The site on this bacterial polyketide cyclase/dehydrase/lipid transport protein mixes charged and oily chemistry. Arginines project from a strand and turn, beside a proline-rich loop and a helix bearing both hydrophobic and acidic side chains. A nanobody has to cover the nonpolar surface without stranding those charges away from water.

Target sequence: MARAYYSTVFEQPAGEVWKIIRDFNNYPVWVHGEGTSEIEDGRSGDSVGAVRSLLYRERRIRQRLLAQSDVECFQTYEFAGPATLPVTDFKATLRVTPVIDGNRAFVEWWANFDCEATARAELTQTLAGWFETWLESLRDAMAV

Starting nanobody: EVQLVESGGGLVQAGGSLRLSCVASGISFGDGAVAWYRQPPGNERDWVATIWEDLTFYADSVKGRFTVSRDNAKNTLYLQMNSLEPEDTATYYCWDYFYEIWGQGTLVTVSS

A model of the two together, with the target as the first chain:
């Protein structure tokens, strides 16, 4: 079992950050600004069990919402089909926590997964780097 | 039609080298995860090497001897195999993690 982790602080209040993240279908709006997303079977983007179908670089990536809490501001998801990286049993969580000092937001993104043992350290570091890149994309989207 | 076709296998003496190729058609490798596996006679398929983005990963048994690479302009995955030993004898397969598709395999036989 491997774990990738990244965290950062946003200058915006936690509620404003969570408002963007909480809609599972809102992913292309703030991650790279690329691709499109649809929730399968007409479910809402905050409904546990919803599957988002992302079209990214000509690949259709399917991910399932496993858990969501508006009270604790987190969502957990898995791949509903093939993964985009050489891992299995992938589960990822985004969480937003208020930082009272300055009315800011602490945002964490982590994933747990299995992979080949000799690839573990580098995959973990690379995925954390992706989480960094994607959260910086969110920061840019919020600066408008 | 999605297809992966391996080539470059053959008979080689221990200590020798071979370069395997896997050409994709109907899909693009791009920056996705693509791997080499091998199946020794009478055994299960074992992971050999993976390339994902510009990162490469290797099984311990081949580290320092094998190099995986790809050429996206040719939509081709490569495996450079140096310092071959008899235990490297196997059918080598190309695997695309996203499309979940195998190639047909190419046989490598390393003689003493």
């Amino acid at each position: 079992m491997a774990r990738a982790y990244y965290s950062t602080v946003f200058e915006q209040p936690a509620g404003e950050v969570w408002k963007i993240i909480r809609d599972f279908n809102n992913y292309p709006v703030w991650v790279h600004g690329e691709g499109t997303s649809e929730i399968e079977d007409g479910r809402s983007g905050d409904s546990v069990g919803a599957v988002r179908s992302l079209l990214y670089r000509e690949r259709r990536i399917r991910q399932r919402l496993l858990a969501q809490s508006d009270v604790e501001c987190f969502q957990t998801y898995e791949f509903a089909g093939p993964a985009t990286l050489p891992v299995t049993d992938f589960k990822a969580t985004l969480r937003v926590t208020p930082v009272i000092d300055g009315n800011r937001a602490f945002v964490e993104w982590w994933a747990n997964f299995d992979c080949e043992a000799t690839a573990r350290a580098e995959l973990t570091q690379t995925l954390a780097g992706w989480f960094e890149t994607w959260l910086e994309s969110l920061r840019d989207a919020m600066a408008v | 039609e999605v297809q992966l076709v391996e080539s470059g296998g053959g008979l080689v003496q221990a200590g020798g080298s071979l370069r395997l190729s896997c050409v994709a058609s109907g899909i693009s490798f791009g920056d996705g995860a693509v791997a080499w596996y091998r199946q020794p006679p009478g055994n299960e398929r074992d992971w050999v090497a993976t390339i994902w983005e510009d990162l490469t990963f290797y099984a311990d048994s081949v580290k320092g001897r094998f190099t995986v690479s790809r050429d996206n302009a040719k939509n081709t995955l490569y495996l450079q195999m140096n310092s071959l030993e008899p235990e490297d004898t196997a059918t080598y397969y190309c695997w695309d993690y996203f499309y979940e598709i195998w190639g047909q395999g190419t046989l490598v036989t390393v003689s003493s």

Numbering runs sequentially along each chain, not by an antibody scheme. All structures and outcomes here are computed predictions of the interface, not measurements.

At the start, binder CDR2 lies along the target's helix, with Trp52 reaching across to the loop around target Pro86. CDR1 meets target Arg57 and Arg59, while CDR3 touches Arg59 and that same loop. Each design is made from the baseline, the best so far, and replaces it only if predicted affinity increases.

With L55I/Y58S/F98R, predicted affinity decreases sharply, and no reliable binding mode emerges. Binder Leu55 rests on target Thr126 in the baseline, Tyr58 makes a backbone hydrogen bond to Thr118, and Phe98 lies against Arg59 and Thr84. Placing an arginine beside target Arg59 may cause repulsion, though the three changes cannot be separated.

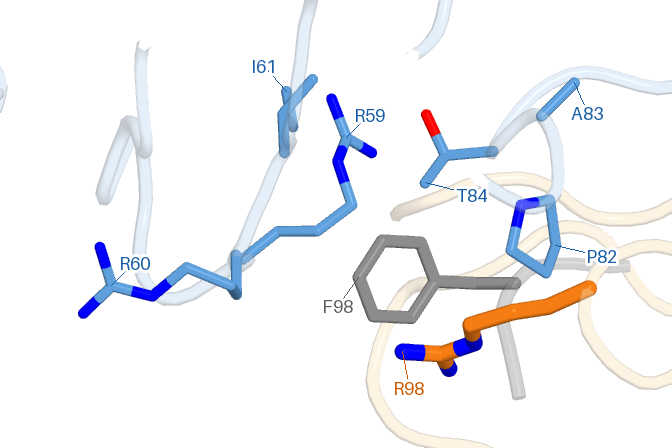
F98R near target Arg59, Ile61 and Thr84, with the old side chain gray, the new one orange and target residues blue. Here and below, any dashes link polar atoms that lie close in one sampled model; the description keeps to bonds found in a majority of the models.

For S28T/W52F, the predicted effect is strongly negative, leaving the pose uncertain. Binder Ser28 bonds to target Arg59 through the backbone. Trp52 hydrogen-bonds to the backbone of target Thr84 and contacts Leu85, Pro86, Leu123, Thr126 and Trp130. Phenylalanine is smaller and lacks the indole NH, a plausible source of the loss.

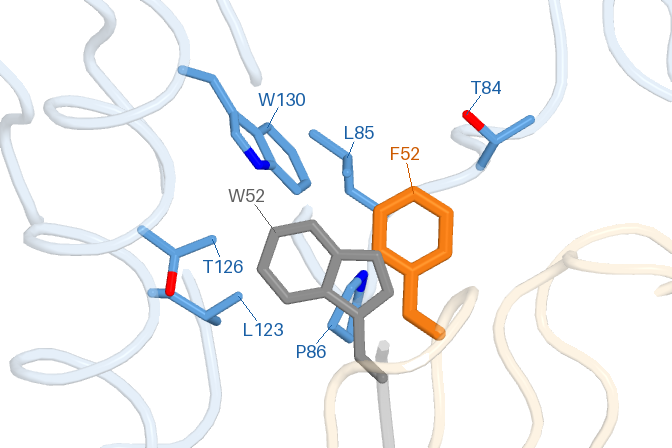
W52F among target Thr84, Leu85, Pro86 and Trp130.

S28D/F29Y/F57Y brings a large decrease in predicted affinity, with no dependable placement. Binder residues 28 and 29 normally hold target Arg59 by backbone bonds, and Phe57 sits against target Ala119, Glu122 and Leu123. An added hydroxyl might fit that helical patch poorly, but CDR1 could equally be responsible.

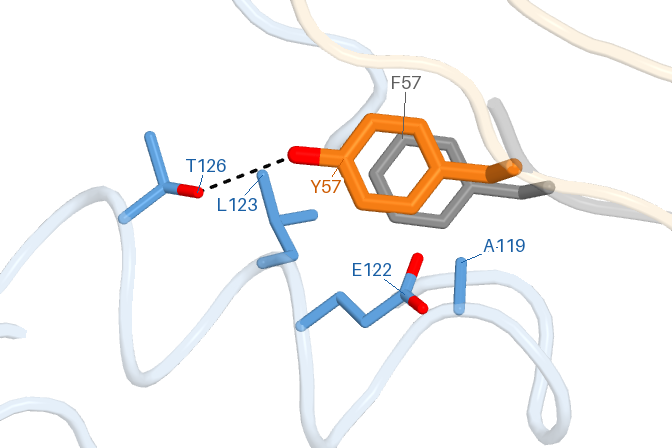
F57Y beside target Ala119, Glu122 and Leu123.

Predicted affinity decreases with F29E/T56K, and the complex is poorly defined. The new charges look complementary, since binder position 29 adjoins target Arg59 and Thr56 grazes target Glu122. The old contacts do not explain the result, as Phe29 binds through its backbone.

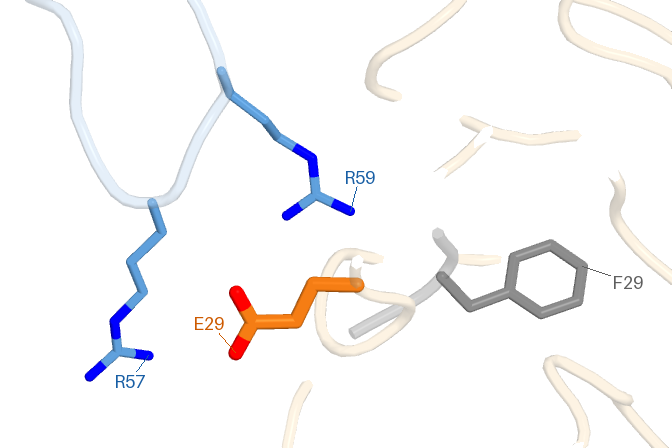
F29E near target Arg57 and Arg59, with the variant laid onto the earlier pose.

D31N/G32W increases predicted affinity and becomes the baseline. Binder Asn31 gives up the aspartate's salt bridge to target Arg57. Where glycine only brushes target Arg59, however, Trp32 spreads over Tyr56, Arg59, Ile61 and Thr84, and this added coverage probably outweighs the loss. Binder Asp96 and Tyr99 also engage Arg59, while Phe29 loses its bond there and Phe98 leaves Thr84.

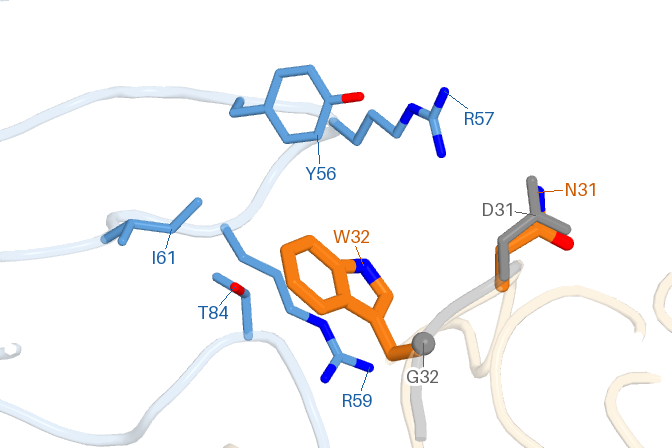
G32W and D31N with target Tyr56, Arg57, Arg59, Ile61 and Thr84.

The predicted effect of S28Q/N31G/Y97A is strongly negative, and the nanobody has no clear position. Binder Ser28 supplies a backbone bond and Asn31 only a glancing contact, whereas Tyr97 leans on target Pro86. Aromatic rings pair well with proline, so trimming this one to alanine may matter most.

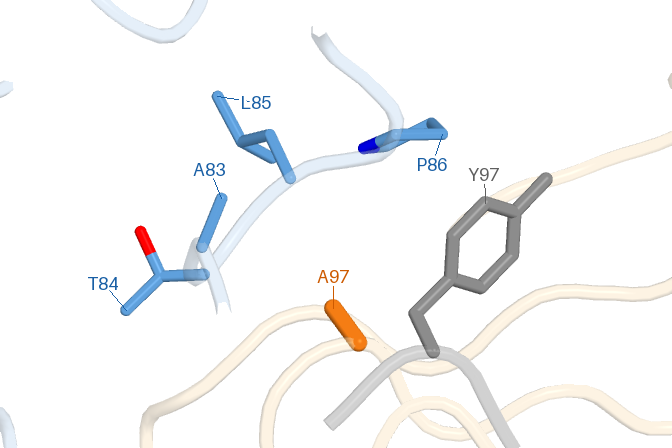
Y97A beside target Leu85 and Pro86.

With N31W/F57M/A59L, predicted affinity decreases and the docking is unresolved. Binder positions 31 and 59, which have little or no target contact, gain bulk. Flexible methionine replaces the Phe57 ring and may cover target Ala119 and Leu123 less well.

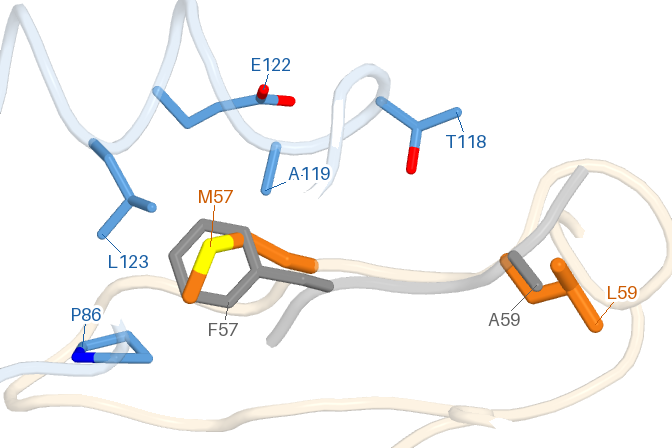
F57M and A59L near target Thr118, Ala119, Glu122 and Leu123.

Y58V/Y99D has a positive predicted effect, and both changes carry forward. Binder Val58 keeps the backbone bond to target Thr118, which evidently needs no tyrosine. Asp99 turns a packing contact with target Arg59 into a salt bridge, the likelier source of the gain. Binder Ile27 now touches Arg59 too.

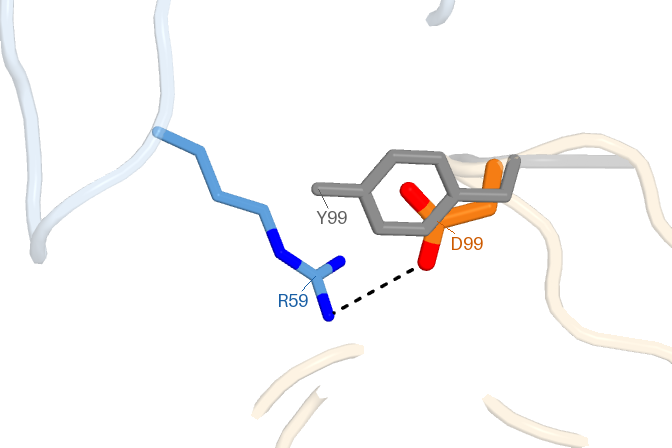
Y99D beside target Arg59.

Predicted affinity decreases steeply for W32E/W52Y, with no trustworthy pose. Glutamate at binder position 32 could pair with an arginine, but cannot match tryptophan's coverage of target Tyr56 and Ile61. Tyrosine at 52 has a smaller ring and a differently placed donor, so it may bridge loop and helix poorly.

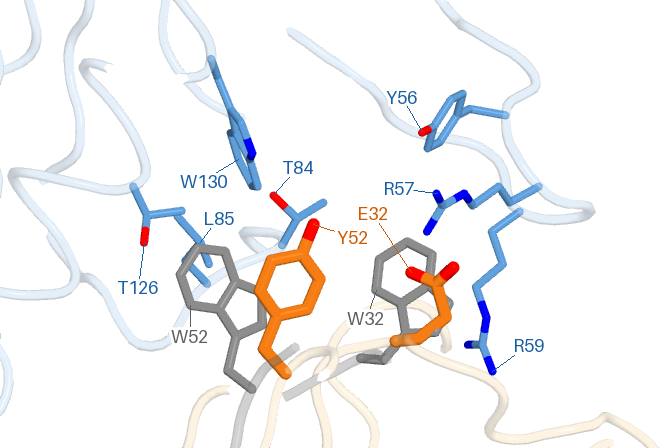
W52Y and W32E with target Arg57, Arg59, Thr84 and Trp130.

For E53Y/D99S, the predicted effect is strongly negative. Binder Glu53 pairs with target Arg57 in the baseline, but Tyr53 retains only the contact with Trp130. Ser99 lets go of target Arg59, and binder Trp32 slips off Arg57. Leaving both arginines without these acidic partners probably explains the decline.

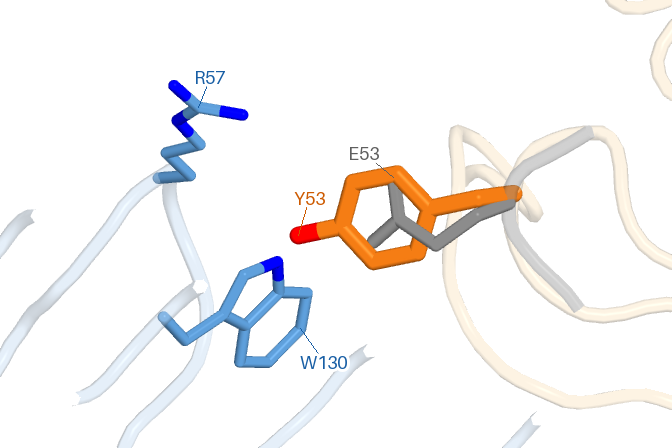
E53Y near target Arg57 and Trp130.

W32Y/W52T causes a large decrease in predicted affinity and leaves the binding mode unsettled. Binder position 32 stays aromatic over the target's strand, but threonine at 52 is probably far too short to span target Pro86 and Trp130.

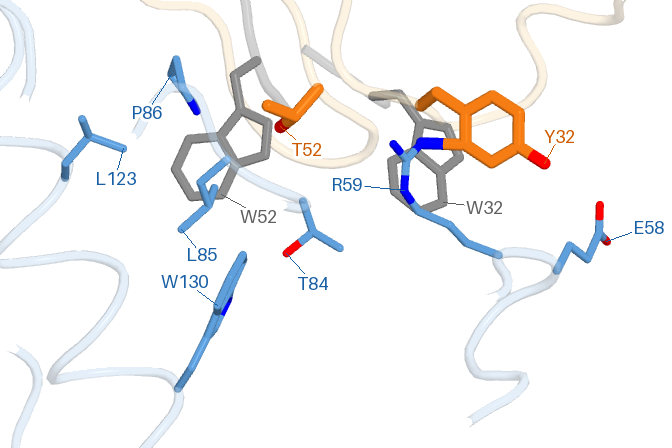
W52T and W32Y with target Arg59, Thr84, Pro86 and Trp130.

With W32G/V58Y/F98Y, predicted affinity decreases greatly, and no convincing complex forms. Restoring glycine removes the binder's indole from the target's strand, while the returning Tyr58 is a backbone contact. Phe98, now against target Arg59, Ile61 and Pro82, gains a hydroxyl that may also contribute.

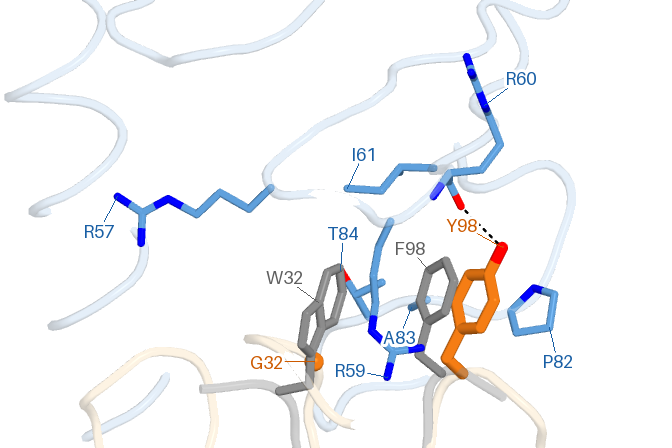
F98Y and W32G near target Arg59, Ile61, Pro82 and Thr84.

The predicted effect of E53M/F57L/D99F is strongly negative. Binder Met53 still touches target Trp130 and Phe99 touches Arg59, but both salt bridges disappear, suggesting that packing is no substitute for charge here. Leu57 keeps the phenylalanine's partners, and Leu55 gains target Leu123. Binder Ile27, Trp32 and Trp52 lose contact with Arg59, Arg57 and Trp130, respectively.

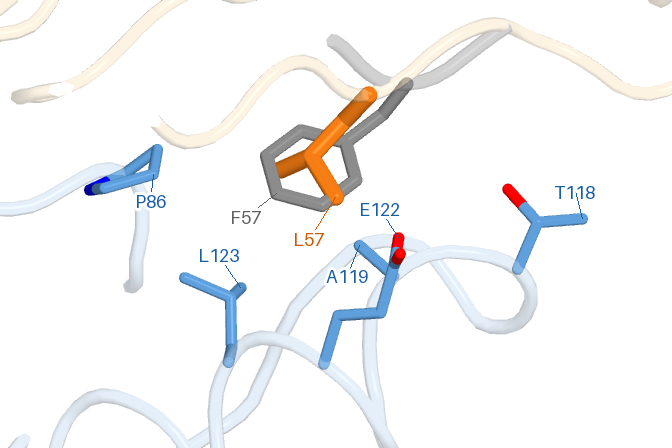
F57L against target Ala119, Glu122 and Leu123.

W52Q/L55T/F57L sharply decreases predicted affinity, with the orientation left in doubt. All three changes shrink the binder's nonpolar face toward the target helix. Leu55 is already a marginal contact, so losing the rings at 52 and 57 seems more important, even though glutamine can donate a hydrogen bond.

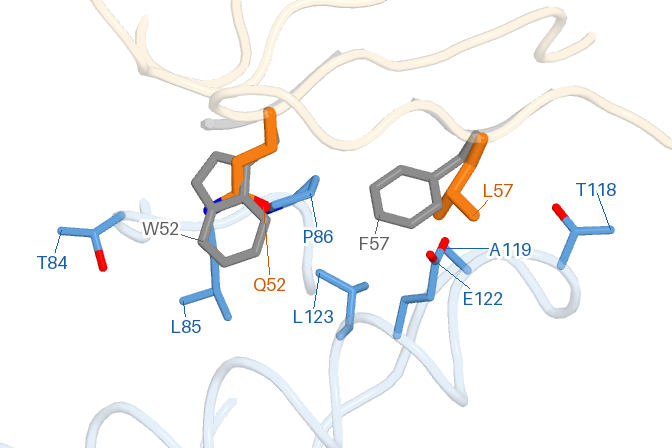
W52Q and F57L near target Thr84, Pro86 and Leu123, with the variant laid onto the earlier pose.

For W32G/D99Y, predicted affinity decreases heavily and the placement is unreliable. Both changes restore starting residues, removing the binder's indole and carboxylate from target Arg59. That presumably undoes the earlier gains around this arginine.

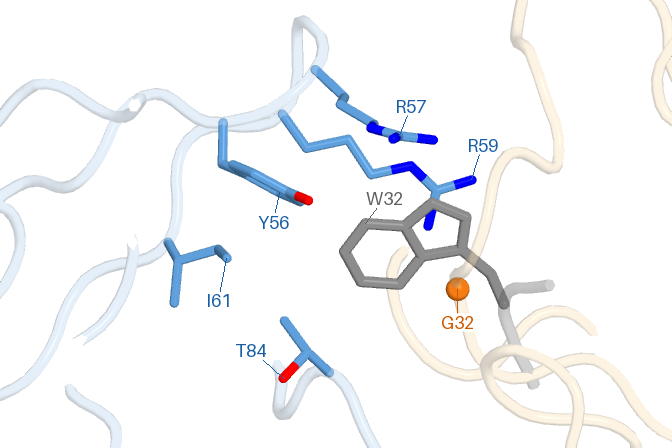
W32G near target Tyr56, Arg59 and Ile61.

Predicted affinity increases with I27V/S28K/Y97F, making it the baseline. Binder Val27 touches target Arg59 more lightly than isoleucine, Lys28 keeps the backbone bond to it, and Phe97 stays on target Pro86. The tyrosine hydroxyl appears dispensable, but these contacts do not explain the gain.

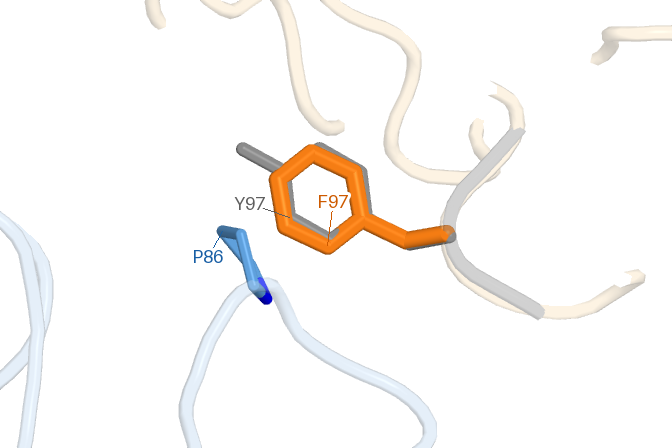
Y97F against target Pro86.

K28R/F98Y has a strongly negative predicted effect. Binder Tyr98 gains a hydrogen bond to the backbone of target Arg60, but gives up the phenylalanine's packing on Arg59, Ile61 and Pro82. Arg28 makes no stable contact, and binder Trp32 leaves target Arg57. The new bond apparently cannot repay these losses.

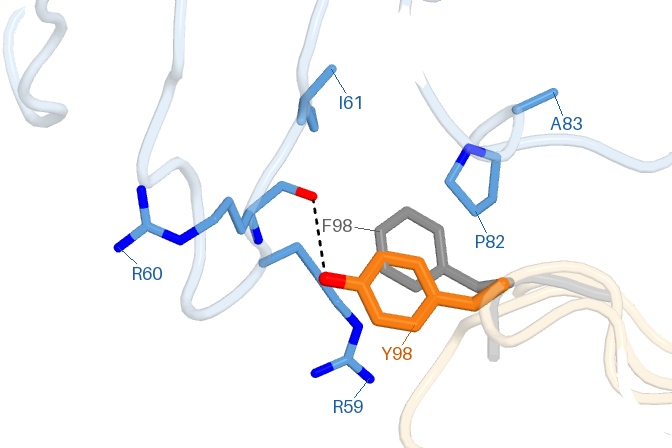
F98Y beside target Arg59, Arg60, Ile61 and Pro82.

With W52F/D99H, predicted affinity decreases sharply, and the pose cannot be trusted. Phenylalanine at binder position 52 again lacks a donor for target Thr84, and histidine at 99 has no negative charge for target Arg59. Either could account for the drop.

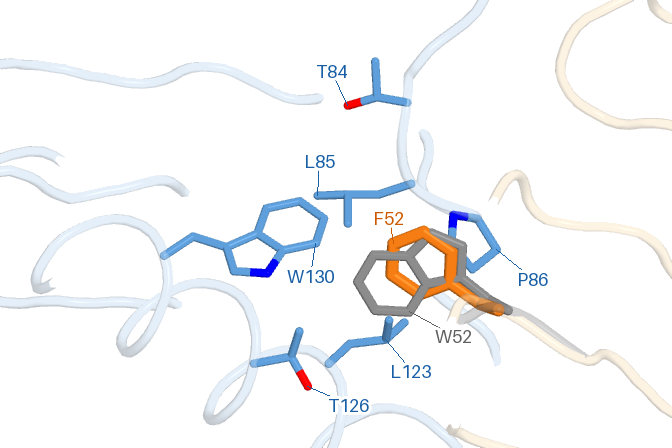
W52F among target Thr84, Pro86, Leu123 and Trp130.

The best design overall is the I27V/S28K/Y97F baseline, which also carries D31N/G32W and Y58V/Y99D. Its predicted affinity is far higher than at the start, although the modelled interface is only moderately certain.

Final nanobody: EVQLVESGGGLVQAGGSLRLSCVASGVKFGNWAVAWYRQPPGNERDWVATIWEDLTFVADSVKGRFTVSRDNAKNTLYLQMNSLEPEDTATYYCWDFFDEIWGQGTLVTVSS

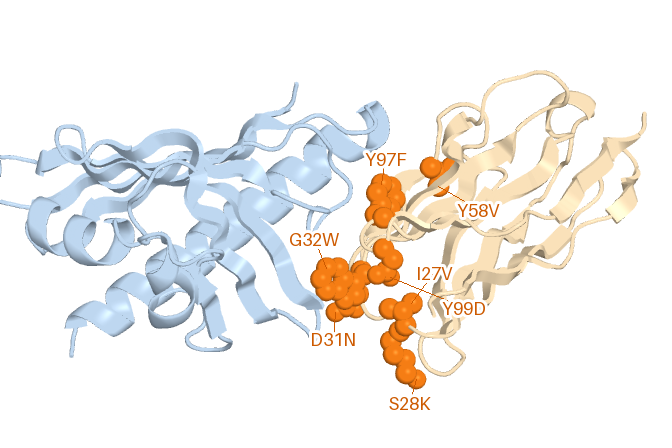
The final complex, with the target pale blue, the binder pale orange and side chains that differ from the start as orange spheres.

The predictions favor two binder tryptophans: Trp32 over target Tyr56, Arg59 and Ile61, and Trp52 between the Thr84 loop and the helix. They also favor acids at binder positions 53 and 99, paired with target Arg57 and Arg59. Phenylalanines at 57, 97 and 98 suit the patches around target Leu123, Pro86 and Pro82, respectively. Binder positions 28 and 58 bond through the backbone and accept some variation, though the Arg28 design loses that bond.

Designs that shrink either tryptophan, remove the acids at 53 or 99, or replace Phe57 or Phe98 all have lower predicted affinity, so these are the changes to avoid. Because no change is tested alone, each position's individual contribution remains an inference.